Q: The target is a MarR family transcriptional regulator from Pseudomonas: MLDLKKPANQQMAMEAFFFGYQAFTAKADEMLAKRGFSRVHQRIVFFIARYPELSVKELLTVLGVSKQALNAPLRQLIGMDLVHSTAPETDKRKRLLGLTDEGARFEQALRREQVKLLQRVFAEAGQEAVDGWMTVNLALGQTLQSGACPIGD

The starting design is an 80-residue minibinder: DKDEYYYISFFIKDKKTGDLIGLANVIAKDKEEAIRIVRRVMRKKYKKYKDNYILKFVSKEYLYKGMGKFKGKVLLQLKN

Predicted starting complex, target first:
Amino acid sequence: MLDLKKPANQQMAMEAFFFGYQAFTAKADEMLAKRGFSRVHQRIVFFIARYPELSVKELLTVLGVSKQALNAPLRQLIGMDLVHSTAPETDKRKRLLGLTDEGARFEQALRREQVKLLQRVFAEAGQEAVDGWMTVNLALGQTLQSGACPIGD
Amino acid sequence: DKDEYYYISFFIKDKKTGDLIGLANVIAKDKEEAIRIVRRVMRKKYKKYKDNYILKFVSKEYLYKGMGKFKGKVLLQLKN
């Protein structure tokens, strides 16, 4: 077992996690940057793809962000025709969110690049390492406090 | 392991208002088992909600065989 009382082992574990995540996001970040987007835009399209017909209120809940933090990125995605917003006839105050065809292709392209990296790394590392990775990450996710739950990528 | 396991997702909604208050994602054999697991975790770790919520099924996705070792693992997101 890795001895975390030793500073070098602490540094190695923290750096492995940091650089691993940096690598995981690197291609997606590049693709986002070409459009002037950030990871919040990826999170928005990911959740709209995952949960079609969310209201804006519901999207705020799943993202765990304020309305102020959501408004500008969401308007940008709508203005670029990646997300559409419709009002049901029965409640004009509601805005139901969906991806356009281009928005769906964009979300899929981002997700595909991250999956490609995982597939390559998992094949090289082997199933035992993948099971360990799943065990560690599921355990980390379960340490989050009530009302602060993992959202997104 | 011969059993098939699924990644099963629910909306957690306020029973009175119908408002979305959270998400649950569970590794389980079927929807009924997933519901039992989520309710158990809610009772143990999120007692303030008691029975004042409903679980609305969202999706059920097949996992490959061997994922049974993660059965009962739950990722919950709840609104404060």

Where do they meet?

A: The site spans two mostly helical patches of the target. One includes R50, Y51, K57, E58, T61 and V62. The other runs from D131 past M134 and L138 into a short strand around L144. All structures and binding effects here are model predictions, not experimental findings.

Q: Round 1 makes L20->Y, K73->T and K79->S in the binder. Loop residue L20 rests against target E58 and T61, K73 against L138, and K79 against T61. How would affinity compare with the starting design, our first baseline?

A: Predicted affinity is lower, and the baseline stays. The variant has no reliable modelled placement, so there are no new contacts to read and no single mutation to blame.

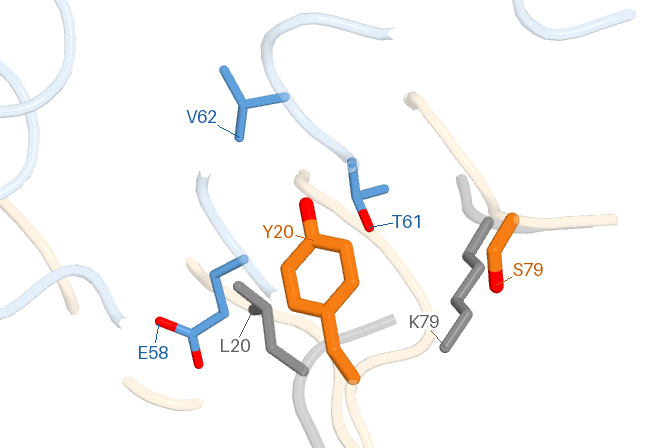
L20->Y and K79->S near target E58, T61 and V62, with old side chains gray, new ones orange and target residues blue. The close-ups each come from a single predicted structure, whose polar contacts are dashed; the text counts only contacts that most of the models share.

Q: Round 2 tries K13->Y and S59->R. Binder K13, in the first strand, grazes target E58, while S59, in the third, hydrogen-bonds to R50. Is this better, worse or the same?

A: Better, by prediction, and it becomes the baseline. Y13 has no lasting contact. R59 lies against target R50 and hydrogen-bonds to its backbone, and binder E61 gains a salt bridge to R50, although S9 and Q77 lose hydrogen bonds. Arginines can stack despite their like charges, and the nearby glutamate may offset the repulsion. Neither mutation is tested alone.

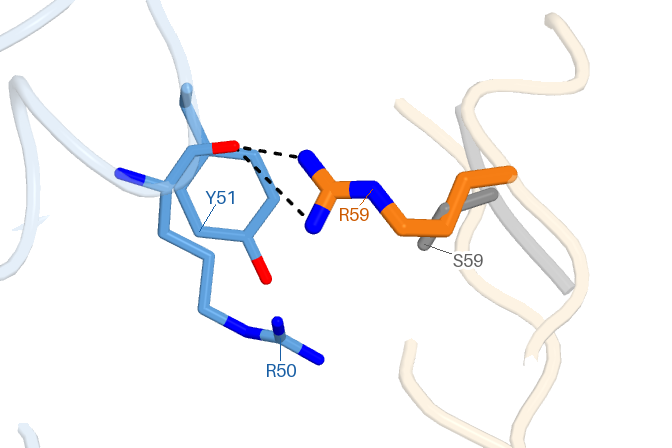
S59->R beside target R50 and Y51.

Q: Round 3 brings D19->Y, F70->I and L78->R. Binder D19 forms a salt bridge with target K57, F70 in the second helix covers D131, M134, T135 and L138, and L78 has no steady partner. Does it gain or lose affinity?

A: It is predicted to lose affinity and is dropped. The binder shifts, Y19 loses the salt bridge, I70 reaches only M134 and L138, and R78 skims Q145 and C149. Thinner coverage of the target helix may contribute.

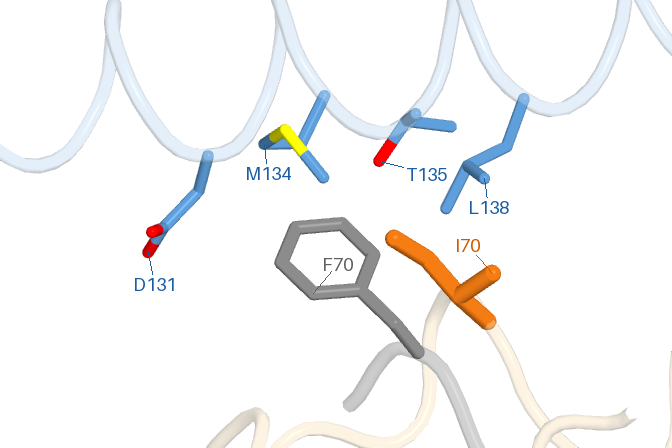
F70->I against target D131, M134, T135 and L138.

Q: Round 4 is L23->A with R59->N. Binder L23, in the second strand, sits against target Y51 and V62, and R59 lies along R50. Would you expect a destabilised complex?

A: Yes, that is the prediction, so the baseline holds. A23 hardly reaches either partner. N59 keeps the backbone hydrogen bond but not the packing on R50, and binder E61 loses its salt bridge. Both shorter side chains probably give up useful contact.

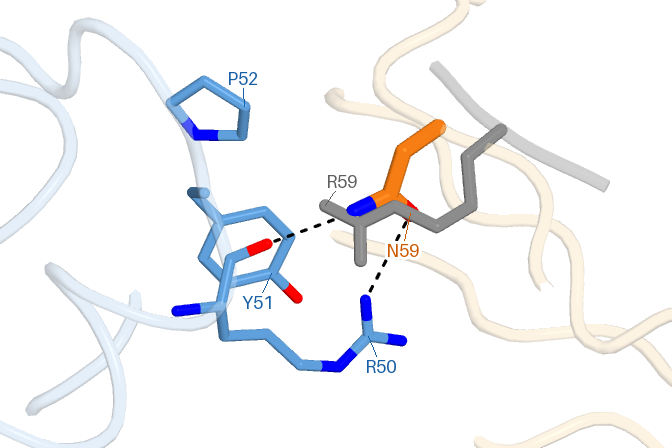
R59->N near target R50, Y51 and P52.

Q: Round 5 combines E61->W and Q77->H. Binder E61 pairs with target R50, and Q77, in the fourth strand, touches V62. Would they help or hurt?

A: They are predicted to hurt badly and are discarded. No dependable bound arrangement emerges. Tryptophan cannot form the salt bridge, which is a plausible cause, but the histidine could also be responsible.

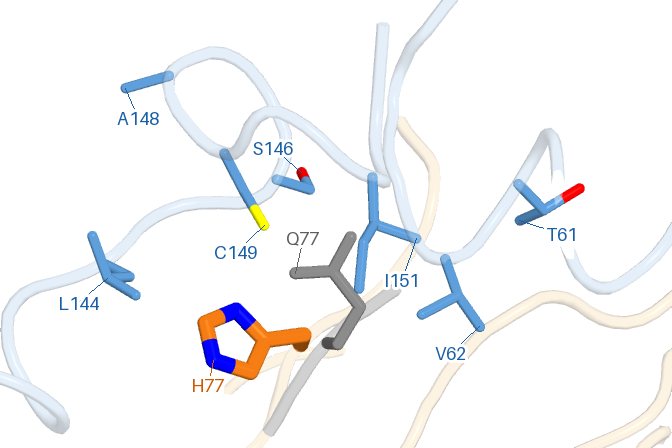
Q77->H among target T61, V62, L144, S146 and neighbouring residues.

Q: For round 6, imagine only F11->M. This first-strand phenylalanine of the binder contacts target Y51 and L54. How would affinity compare?

A: Predicted affinity is higher, and M11 joins the baseline. It touches only Y51, but binder Y13 now hydrogen-bonds to E58, L23 reaches F47, and Q77 regains a hydrogen bond to the backbone of V62. A flexible methionine may let its neighbours settle better than the rigid ring does.

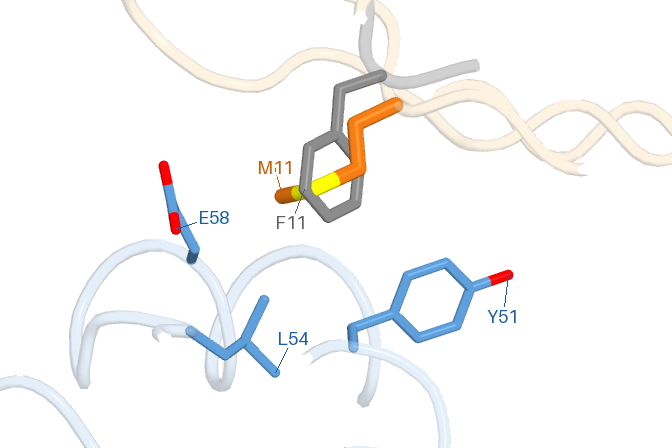
F11->M near target Y51, L54 and E58.

Q: Round 7 makes Y46->H, Y64->D and K71->R in binder loops. Y46 lies against target Q145 and S146 and hydrogen-bonds to the Q145 backbone. The other two have no stable contact. Better, worse or the same?

A: Better in the predictions, and all three are carried forward. H46 only brushes T143 and Q145, while D64 and R71 still lack partners. Binder L78 gains a backbone hydrogen bond with S146 and Y13 packs against E58, though K45 loses its bond to the Q142 backbone. The smaller histidine may leave room for strand pairing, but its effect is not isolated.

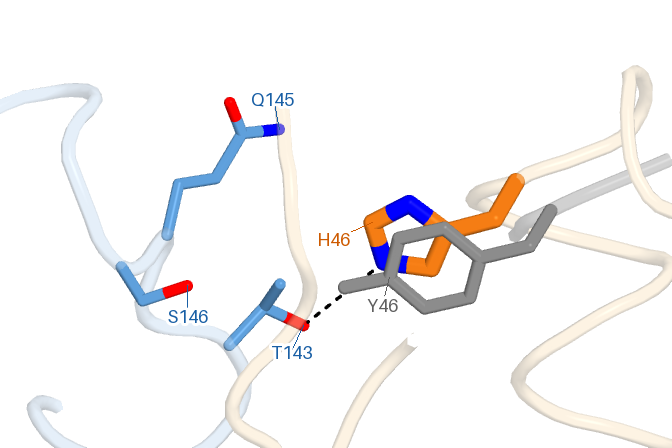
Y46->H beside target T143, Q145 and S146.

Q: Round 8 tries L23->F, L75->M and N80->L. Binder L23 nestles against target F47, Y51 and V62, L75 meets L138 and G141, and the terminal N80 grazes Q145 and S146. Is affinity gained or lost?

A: Lost, according to the model, so none is kept. F23 and M75 retain the same partners, and L80 has none. The contacts do not clearly explain the drop.

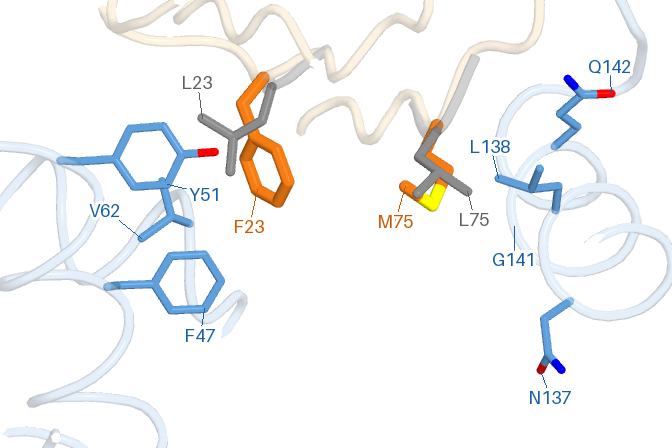
L23->F and L75->M with target F47, Y51, V62, L138 and G141.

Q: Round 9 is K45->Q alone. Binder K45, in the first helix, hydrogen-bonds to target Q142. Would that destabilise the complex?

A: No, predicted stability is about the same, and the baseline keeps K45. Glutamine also bonds to Q142, so the positive charge seems unnecessary.

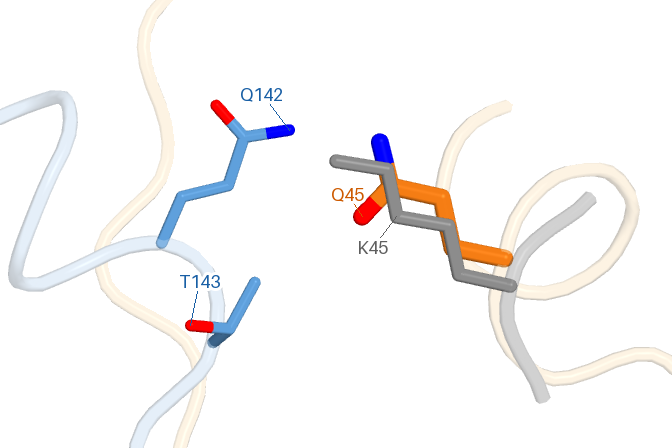
K45->Q near target Q142 and T143.

Q: Round 10 makes just L23->T, at the binder leucine touching target F47, Y51 and V62. Help or hurt?

A: It is predicted to hurt, and leucine stays. T23 holds only Y51, and binder Y13 stops packing against E58. Threonine is probably too short and polar for this hydrophobic patch.

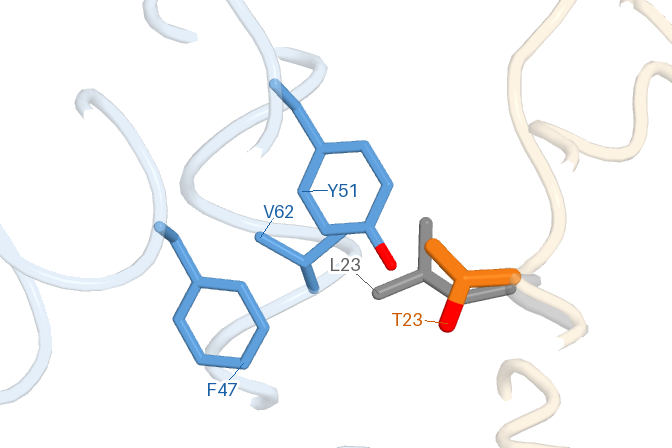
L23->T facing target F47, Y51 and V62.

Q: In round 11, picture R59->E, V74->I and L75->K. Binder R59 lies along target R50, V74 skims L138, G141 and Q142, and L75 rests on L138 and G141. How would affinity compare?

A: Predicted affinity is much lower, and the variant is dropped. E59 makes a salt bridge to R50, but binder E61 loses its own. The binder shifts, I74 barely reaches Q142, K75 leaves L138 to graze Q145, and L78 loses its backbone bond to S146. The new charge pair seems merely to replace an existing one, while lysine probably suits the surface at L138 poorly.

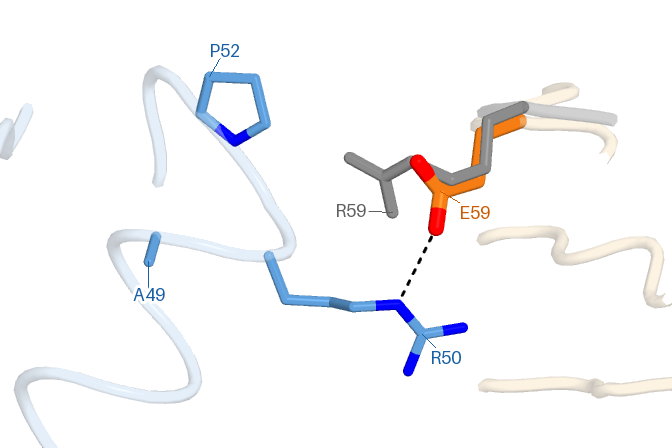
R59->E near target A49, R50 and P52.

Q: Round 12 restores two starting residues with M11->F and R59->S. Binder M11 contacts target Y51, and R59 both packs and hydrogen-bonds at R50. Better, worse or the same?

A: Far worse, by prediction, so M11 and R59 remain. F11 regains L54, and S59 and S9 hydrogen-bond to R50. However, the binder loses the E61 salt bridge, L23's contact with F47 and Y13's packing on E58. This fits the idea that both positions act partly through their neighbours.

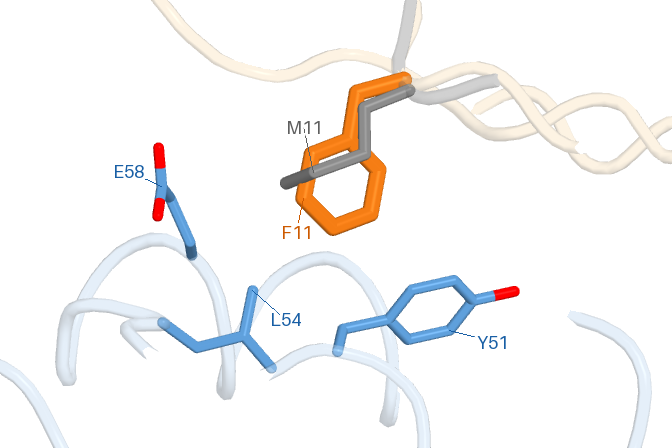
M11->F near target Y51, L54 and E58.

Q: Round 13 has R59->F, L76->A and L78->V. Binder R59 sits on target R50. In the fourth strand, L76 pairs backbone to backbone with G141 and L144, and L78 with L144 and S146. Does affinity rise or fall?

A: It is predicted to fall, leaving the baseline in place. F59 still lies against R50 but lacks the backbone hydrogen bond, and A76 and V78 only brush the target. Either that missing bond or the loosened strand pairing could be the cause.

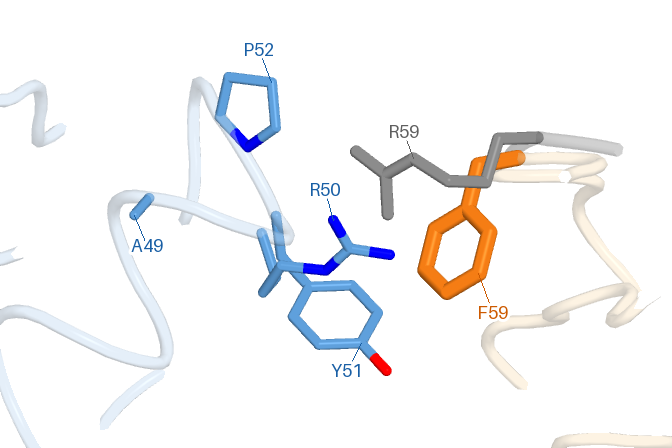
R59->F with target A49, R50, Y51 and P52.

Q: Round 14 pairs D19->L with L75->A. Binder D19 has its salt bridge to target K57, and L75 contacts L138 and G141. Would you expect destabilisation?

A: No, computed stability hardly changes, and the baseline stands. L19 leans on K57, while A75 just grazes G141 and Q142. Either both original contacts are dispensable or the two effects cancel.

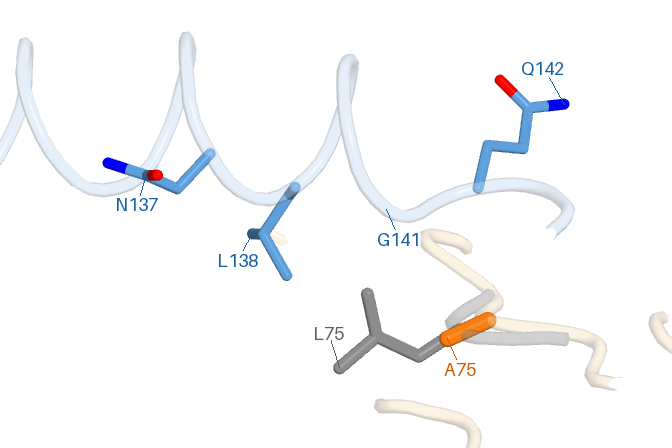
L75->A near target N137, L138, G141 and Q142.

Q: Round 15 is F70->Y, at the binder ring covering target D131, M134, T135 and L138. Would it help or hurt?

A: Neither, really, in the predictions, so F70 stays. Y70 keeps M134 and L138 and hydrogen-bonds to the D131 backbone, while binder K69 stops packing against D131. The new bond may balance the lost packing.

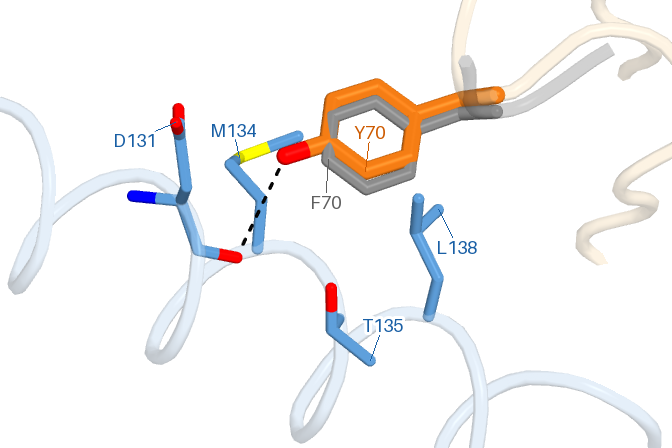
F70->Y against target D131, M134, T135 and L138.

Q: For round 16, imagine K73->A and L76->M. Binder K73 touches target L138, and L76 makes backbone bonds to G141 and L144. How would affinity compare?

A: Predicted affinity is comparable, and the baseline is unchanged. A73 still meets L138, but M76 has no persistent contact and binder L78 loses its bond to S146. The contacts do not explain this tolerance, which cautions against treating each strand bond as essential.

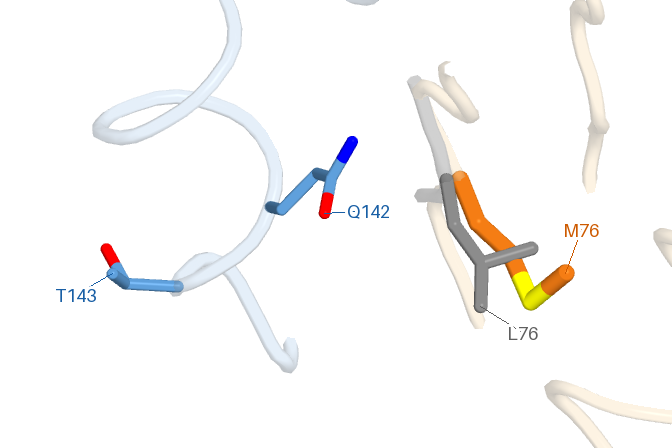
L76->M near target Q142 and T143.

Q: Round 17 makes S9->G and L23->W. Binder S9, in the first strand, lightly touches target R50, and L23 meets F47, Y51 and V62. Better, worse or the same?

A: Far worse, as modelled, and neither is kept. G9 has no steady contact, W23 keeps F47 and V62 but loses Y51, and binder L78 loses its bond to S146. Tryptophan may be too bulky here, and glycine may weaken the strand.

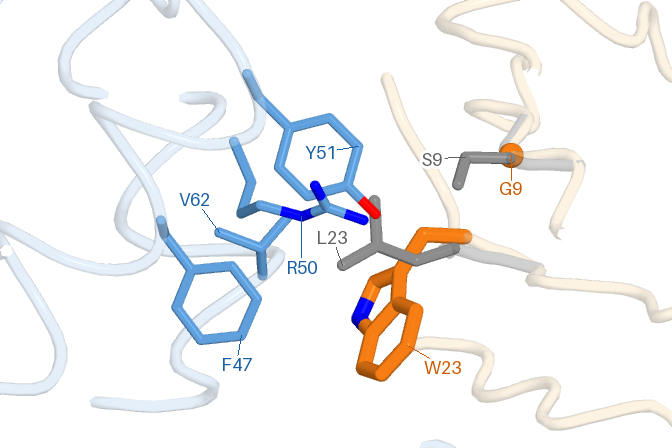
L23->W and S9->G near target F47, R50, Y51 and V62.

Q: Which design comes out best overall?

A: The baseline from round 7, carrying F11->M, K13->Y, Y46->H, S59->R, Y64->D and K71->R. It is predicted to bind far better than the start, with a confidently modelled interface. Its sequence is: DKDEYYYISFMIYDKKTGDLIGLANVIAKDKEEAIRIVRRVMRKKHKKYKDNYILKFVRKEYLDKGMGKFRGKVLLQLKN

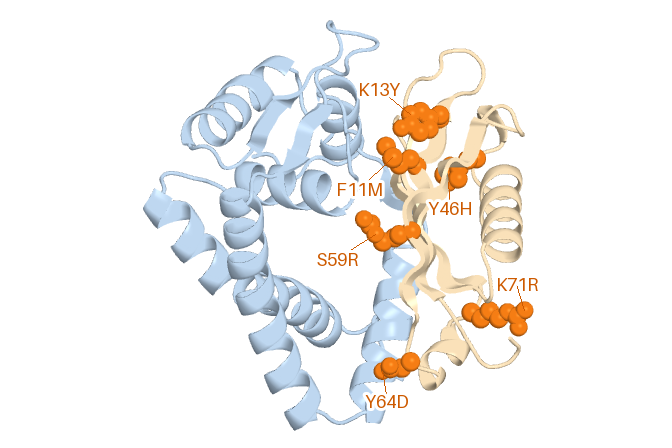
The final complex, with the target pale blue, the binder pale orange and side chains that differ from the start as orange spheres.

Q: What does this target want from a binder?

A: The predictions favor a well-fitted hydrophobic core against target F47, Y51 and V62, with leucine at binder position 23 and methionine rather than phenylalanine at 11. Every variant with a smaller or larger residue at 23 fares worse, though only threonine is tested alone.

At target R50 they favor binder R59 alongside the acidic E61, combining packing, a backbone hydrogen bond and a salt bridge. All replacements there lose ground, always in company with other mutations. On the second patch, phenylalanine or tyrosine at binder 70 covers M134 and L138, and the fourth strand pairs with the target backbone around L144, with some slack. Binder positions 19, 45, 73 and 75 appear more forgiving, although lysine at 75 is suspect.

Avoid changing the size of the residue at 23, disturbing the arrangement around R50, or assuming that an extra contact or charge pair will raise predicted affinity.